Scientist: The target is an ArsR family transcriptional regulator from Methanobacteriaceae, and the binder is a 72-residue minibinder.

Target sequence: MKSCEIGGKNPNCDQIKRLKKITSEMPGDDEIYKDSETIKALADPTRLKIVYLLRYGELCVCEIMEALEKPQATVSHHLNILKNAGFLKWRKEGVWTHYRLSNSKIHENINELLKNH

Starting binder: SNDDADDDDDNLPLPPDMQEMGAEMARDVIAENGGKVTAKVREQIGRIIFQFGDNDPEYKAKVAAIVAAAAD

Modelled complex:
């Protein structure tokens, strides 16, 4: 296999040079890893159902438990994963926590990704 | 998978950041009632425990300590 030489006339050298430019423009490893972890938060059927339930507005934990027919510990676990990934925000109302999508377009964006799947 | 949390597992530990969310809500209820632990405050704190970690002994102990400190 020929190596790159001064002058860059080898086709493999031109491709390697282009790839080095692309890699220099990538987000750093830490940012790519964080983005990967964020996407993993959606890689679960229950968490996707939670996103679907919240597309029309806020719900309290009890309403989410009722809709999913799942115990409190399971629902709290999934809500925490989604919240820490940045997909949910919460607020208290009286003694109840209410959750909402952090961005109103999250549901649409997820559907757009899955539309061609 | 551990990420999925088994659907019927009532024994999942409450994550520390959610324990703090619930503890802060308990402190807020006490503060909104003049720092007093009335029967109404105890009922409200019971609702908070229920929604965060009714089966989590570490979380329940954390909330009980908050209540005890305020009752003094």
């Amino acid at each position: 296999m020929k190596s790159c030489e001064i002058g860059g006339k080898n086709p493999n050298c031109d491709q390697i040079k282009r790839l080095k430019k692309i890699t220099s423009e990538m987000p750093g490893d830490d940012e790519i890893y964080k983005d990967s972890e964020t996407i993993k938060a959606l890689a679960d059927p229950t968490r996707l159902k939670i996103v679907y339930l919240l597309r029309y507005g806020e719900l309290c934990v009890c309403e989410i438990m009722e809709a999913l027919e799942k115990p409190q510990a399971t629902v709290s676990h999934h809500l925490n994963i989604l919240k820490n990934a940045g997909f949910l925000k919460w607020r208290k109302e009286g003694v109840w926590t209410h959750y909402r999508l952090s961005n109103s377009k999250i549901h649409e964006n997820i559907n757009e990704l899955l539309k061609n799947h | 998978s551990n990420d999925d949390a088994d659907d019927d597992d009532d024994n999942l530990p409450l994550p520390p950041d959610m324990q703090e969310m619930g503890a802060e809500m308990a402190r807020d209820v006490i503060a909104e009632n003049g720092g007093k632990v009335t029967a109404k405050v105890r009922e409200q704190i019971g609702r908070i425990i229920f929604q965060f970690g009714d089966n989590d002994p570490e979380y329940k102990a954390k909330v009980a300590a908050i209540v005890a400190a305020a009752a003094d």

Where do they meet?

Colleague: Every structure and outcome here is computed, with no laboratory measurement behind it. The binder's acidic opening loop lies near target K70 and T74. Its first helix runs from target N80 and K83 to a hairpin spanning W90 to T97, and its second helix meets that hairpin and target Q72.

Scientist: Binder R47, in the second helix, rests on target V95. Is predicted binding better or worse after R47→K?

Colleague: Far better, and this variant becomes the current lead. K47 touches target W96 as well as V95, and the binder shifts, bringing its F52 backbone into a hydrogen bond with target S76. Lysine's slimmer tip may let the helix settle against the hairpin.

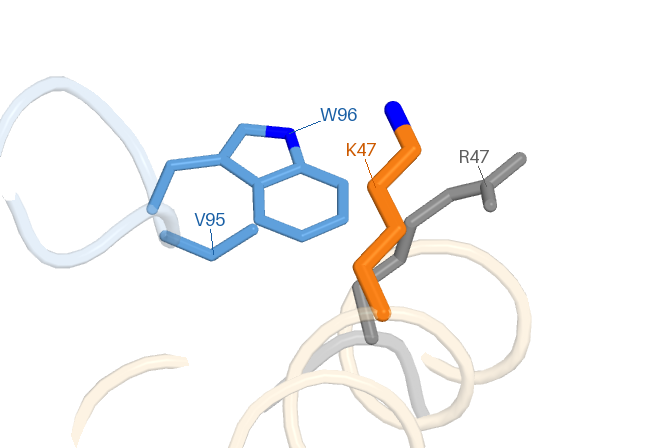
Binder R47→K beside target V95 and W96, with the old side chain gray, the new one orange and target residues blue. Throughout, dashed lines are the polar contacts of just the one model drawn; the text goes by what most predictions agree on, which may be fewer bonds.

Scientist: Binder V29 grazes target V95, N55 hydrogen-bonds to the backbone of target A73, and Y59 has no lasting contact. Is the V29→W, N55→H, Y59→F variant predicted to bind more strongly than the current lead?

Colleague: Yes, stronger in the model, and all three carry forward. W29 covers target G94 and V95, H55 hydrogen-bonds to target Q72 and leans on A73, and F59 stays off the interface. Covering the hairpin's turn plausibly helps, but no mutation can take sole credit.

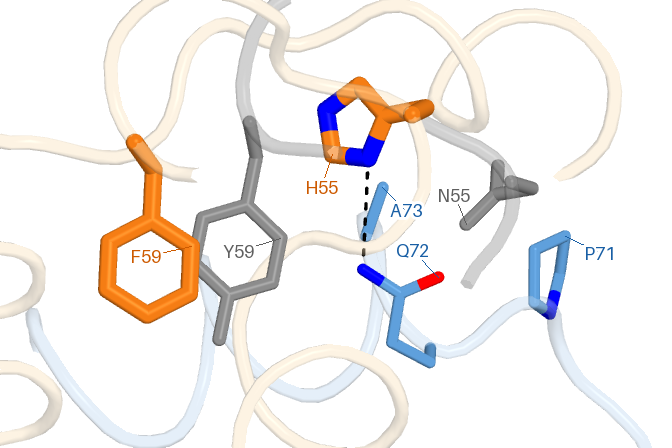
Binder N55→H and Y59→F, shown with target P71, Q72 and A73.

Scientist: Binder D10 lies against target P71, while I66, in the third helix, makes no steady contact. Are D10→A and I66→V harmful or helpful to the complex?

Colleague: Helpful, by prediction, so both join the current lead. A10 still meets target P71, V66 stays clear, and the binder's backbone bonds to target Q72 through F50 and D54 instead of F52. Alanine may suit the nonpolar proline better, though the two effects can't be separated.

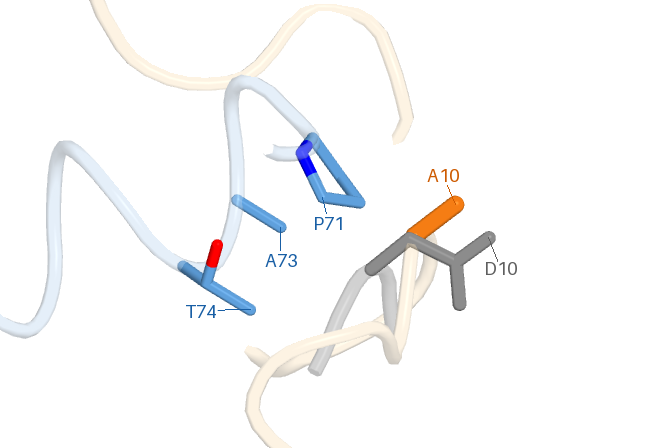
Binder D10→A near target P71, A73 and T74.

Scientist: Binder A5 brushes target H77, and F50 sits against target M65 and W96. Would you expect better or worse binding after A5→S and F50→L?

Colleague: Worse, apparently, so neither is kept. S5 has no stable contact, and L50 retains its backbone bond to target Q72 but loses both packing partners. Binder D7 also parts from target T46 and K70. Leucine may be too small to replace the ring.

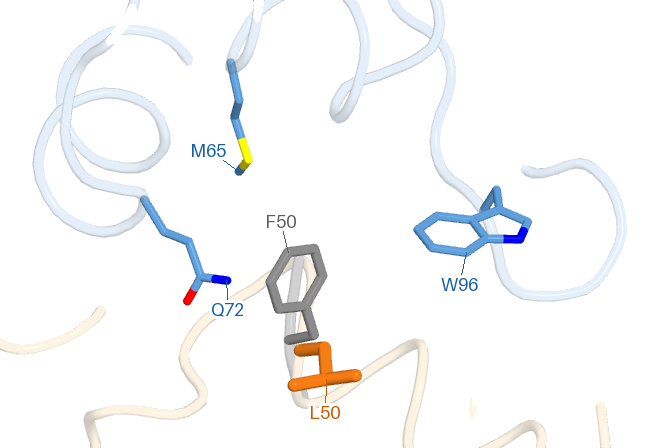
Binder F50→L with target M65, Q72 and W96.

Scientist: Binder L12 touches target A73, T74 and H77. Binder D17 bonds to target N80, K83 and N84, and Q51 hydrogen-bonds to the target backbone at V95 and T97. Is the L12→M, D17→T, Q51→L variant a stronger predicted binder?

Colleague: No, far weaker in the prediction, with no reliable placement, and it is dropped. Leucine can't make glutamine's side-chain hydrogen bonds, and threonine can't form a salt bridge to target K83. Either loss could matter.

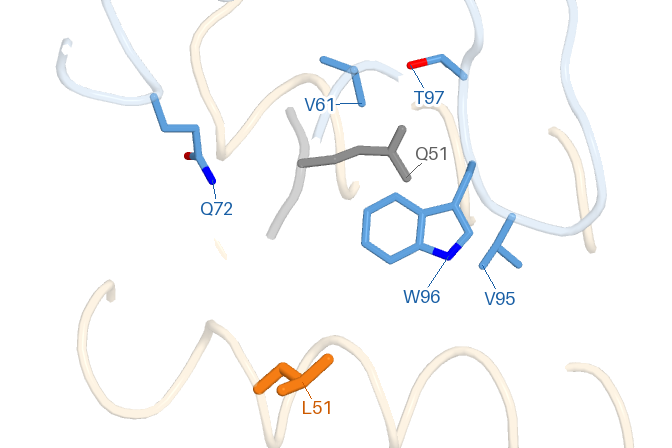
Binder Q51→L, overlaid on the earlier pose, near target V61, V95, W96 and T97.

Scientist: Binder M25, in the first helix, nestles against target K92, V95, W96 and T97. Is M25→Y harmful or helpful?

Colleague: Very harmful, as modelled, so methionine stays. Tyrosine adds packing with target W90 and hydrogen bonds to the hairpin's backbone, but binder E32, I48 and F52 lose their hairpin contacts. The rigid ring probably gains its contacts at its neighbours' expense.

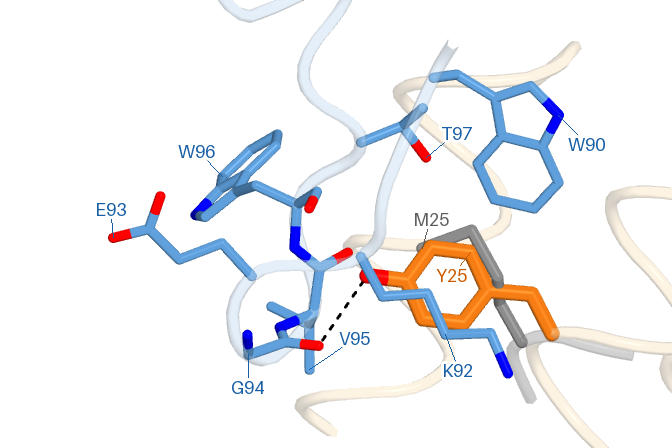
Binder M25→Y against target W90 and K92 through T97.

Scientist: Binder P15 rests on target N80, and D17 pairs with target K83 while hydrogen-bonding to N80 and N84. Is computed binding better or worse after P15→N and D17→S?

Colleague: Far worse, with no dependable pose, and the current lead stands. Proline may steady the entry to the first helix, and serine lacks aspartate's charge and reach, so either mutation could be responsible.

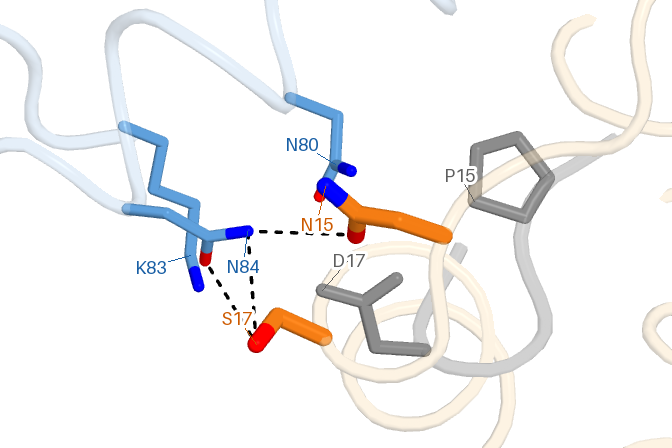
Binder P15→N and D17→S beside target N80, K83 and N84.

Scientist: Take binder D17 again, along with Q51, which lies on target V61 and W96 and bonds to the hairpin. Is the D17→Q, Q51→Y variant expected to be stronger than the current lead?

Colleague: No, it is predicted to be far weaker and is set aside. Its placement is uncertain. Glutamine removes the charge facing target K83, and tyrosine may be too bulky for the space binder Q51 occupies.

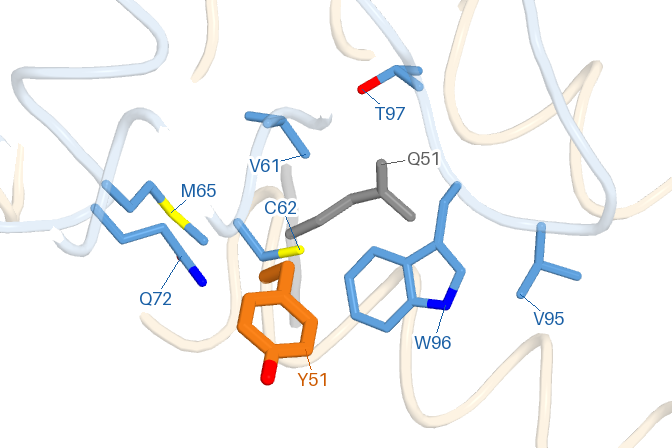
Binder Q51→Y, overlaid on the earlier pose, among target V61, M65, Q72 and V95 through T97.

Scientist: Binder D8 and D28 form salt bridges with target K70 and K92, respectively, and Q44 touches target V95. Do D8→Y, D28→E and Q44→F harm or help?

Colleague: They do great harm in the model and are discarded. No trustworthy pose emerges, so contacts can't explain it, although losing an acid beside target K70 is one candidate.

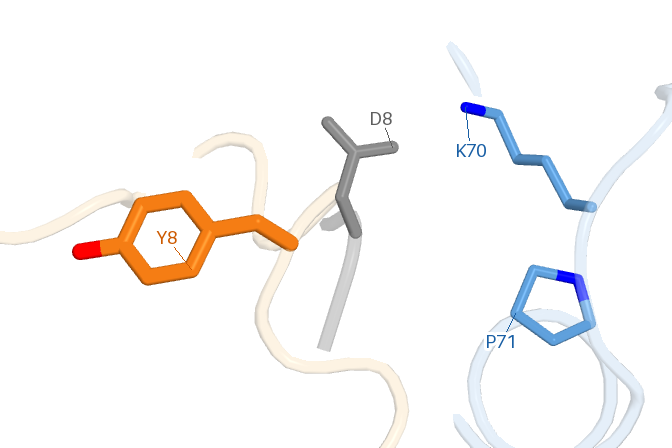
Binder D8→Y next to target K70 and P71.

Scientist: Binder K47 lies across target V95 and W96. Would modelled binding be better or worse after K47→A?

Colleague: Far worse, so lysine remains. Alanine touches only target W96, the binder shifts, and its D7 loses a hydrogen bond to target T46. Since arginine also fares poorly, this position seems to need length without a broad tip.

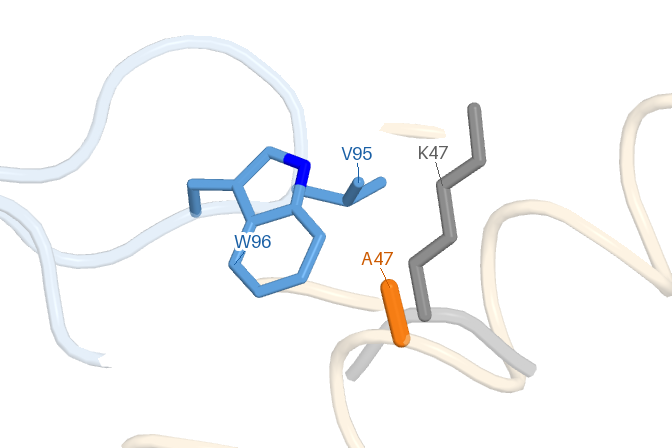
Binder K47→A beside target V95 and W96.

Scientist: Binder D9 and N11 only skim the target around A73, while F50 meets target M65 and W96. Is the D9→Y, N11→S, F50→T variant predicted to be stronger?

Colleague: No, far weaker by prediction, and it goes no further. The model can't place it with confidence. Losing the ring at binder position 50 is a plausible cause, but the loop mutations may contribute.

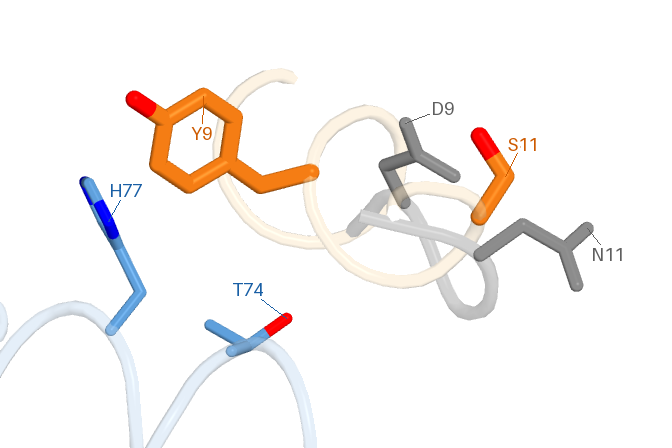
Binder D9→Y and N11→S near target T74 and H77.

Scientist: Binder S1 has no regular partner, E32 pairs with target K92, and F50 has that same packing. Are S1→D, E32→D and F50→Y harmful or helpful?

Colleague: Neither; the prediction is roughly neutral, and the current lead is unchanged. Y50 keeps its contacts with target M65 and W96, while D1 and D32 make none consistently. That suggests another aromatic ring fits and this salt bridge is dispensable, unless opposing effects cancel.

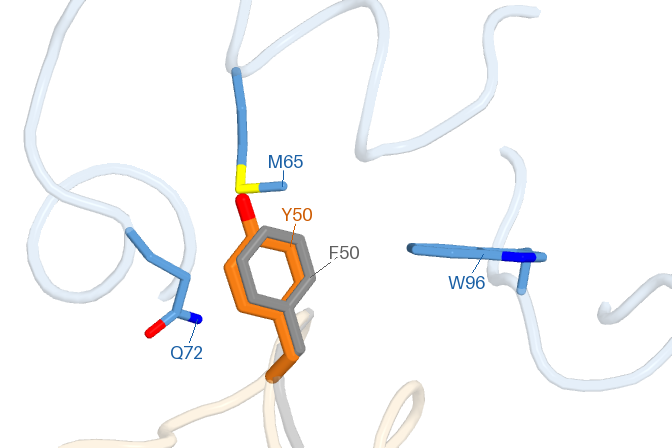
Binder F50→Y with target M65, Q72 and W96.

Scientist: Binder D3 is near the like-charged target D44, L12 rests on target A73, T74 and H77, and F52 contacts target T97. Is binding expected to be better or worse after D3→N, L12→G and F52→T?

Colleague: Far worse, without a credible pose, so none is retained. Any relief of charge repulsion is presumably outweighed by removing two hydrophobic side chains.

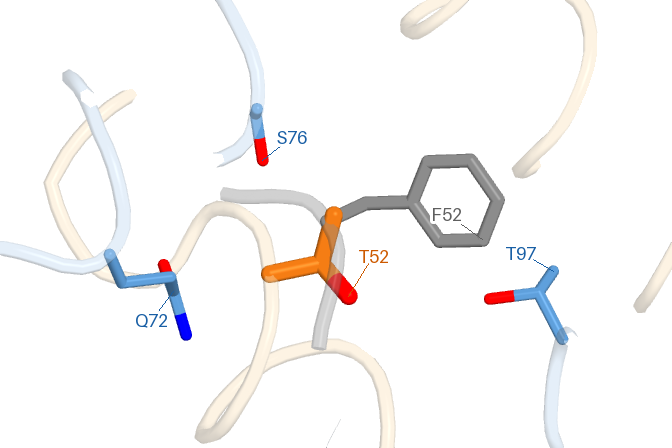
Binder F52→T, overlaid on the earlier pose, near target Q72, S76 and T97.

Scientist: Besides touching target T97, binder F52 bonds through its backbone to target S76. Is F52→S alone a stronger predicted binder than the current lead?

Colleague: No, it is computed to be far weaker, with no settled placement, so phenylalanine stays. This variant isolates the position. Serine could offer the same backbone bond, so the ring is probably what matters, whether for contact or for supporting the binder's fold.

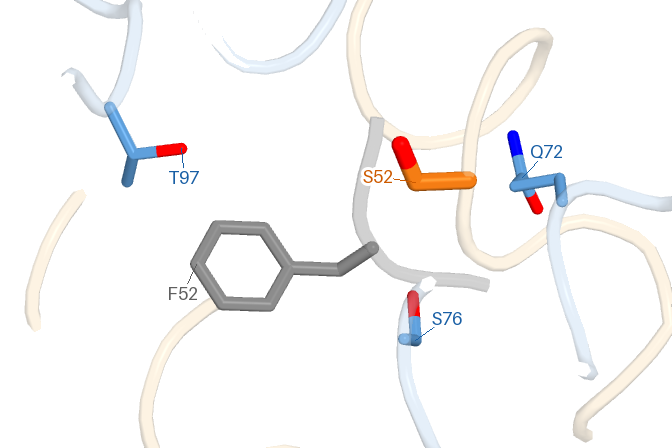
Binder F52→S, overlaid on the earlier pose, beside target Q72, S76 and T97.

Scientist: Binder N11 just reaches target A73, while Q44 and F52 lean on target V95 and T97, respectively. Do N11→Q, Q44→S and F52→V harm or help?

Colleague: They are predicted to be very harmful and aren't adopted. Again the pose is unreliable. A small hydrophobic side chain may be insufficient at binder position 52, though the accompanying mutations cloud that reading.

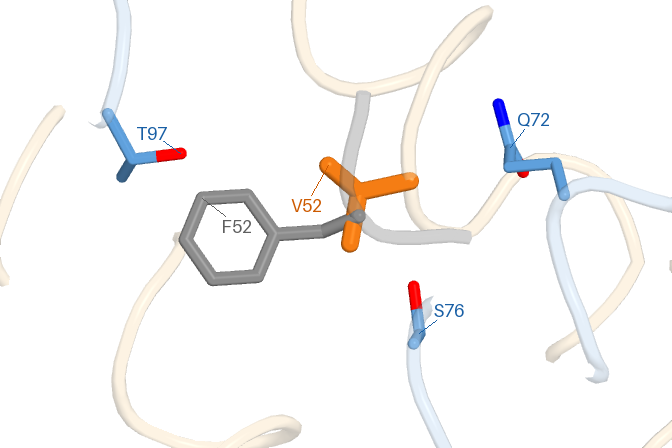
Binder F52→V, overlaid on the earlier pose, with target Q72, S76 and T97.

Scientist: Binder A10 sits against target P71. Would predicted binding be better or worse after A10→I?

Colleague: Worse, so alanine is kept. Isoleucine leaves target P71 and only grazes A73, and binder F50 and D54 lose their backbone bonds to target Q72. The branched side chain may be too large to tuck in.

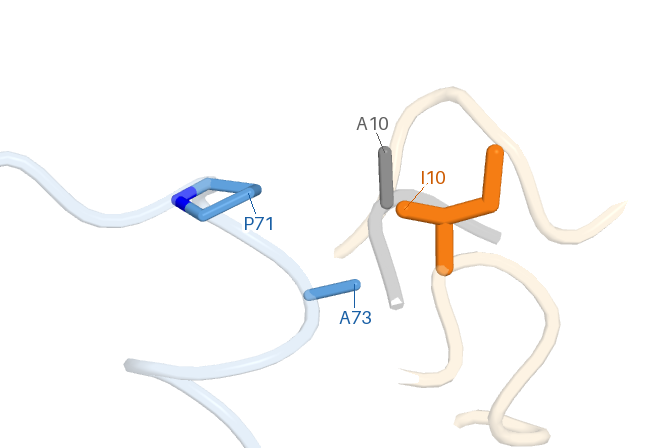
Binder A10→I near target P71 and A73.

Scientist: Which design comes out best overall?

Colleague: The one carrying D10→A, V29→W, R47→K, N55→H, Y59→F and I66→V. It is predicted to bind far better than the start, with a confidently modelled interface.

Final binder: SNDDADDDDANLPLPPDMQEMGAEMARDWIAENGGKVTAKVREQIGKIIFQFGDHDPEFKAKVAAVVAAAAD

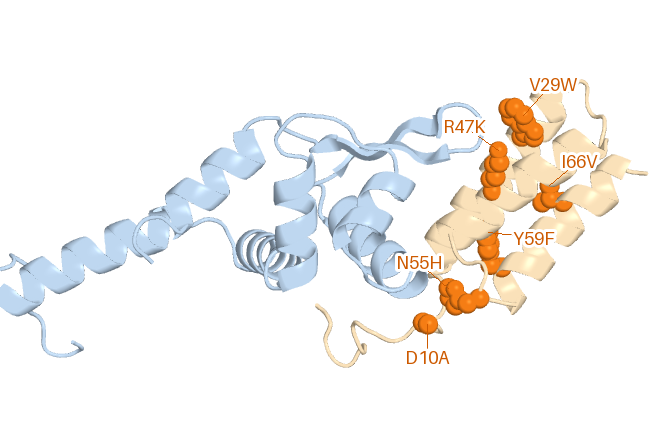
The whole final complex, with the target pale blue, the binder pale orange and side chains that differ from the start as orange spheres.

Scientist: So what does this target want from a binder?

Colleague: The predictions favor a close fit around the target's hairpin. Single mutations give the clearest evidence: flexible methionine at binder position 25, lysine at 47 across target V95 and W96, and phenylalanine at 52 against target T97. In the loop, small alanine at 10 suits target P71.

Grouped mutations suggest, less firmly, an aromatic ring at binder position 50, glutamine at 51 to bond with the hairpin's backbone, and aspartate at 17 facing target K83. Binder W29 and H55 belong to a favorable combination. The predictions disfavor shrinking binder positions 47, 50 or 52, or adding bulk at 10 or 25, even when the larger residue makes new contacts of its own.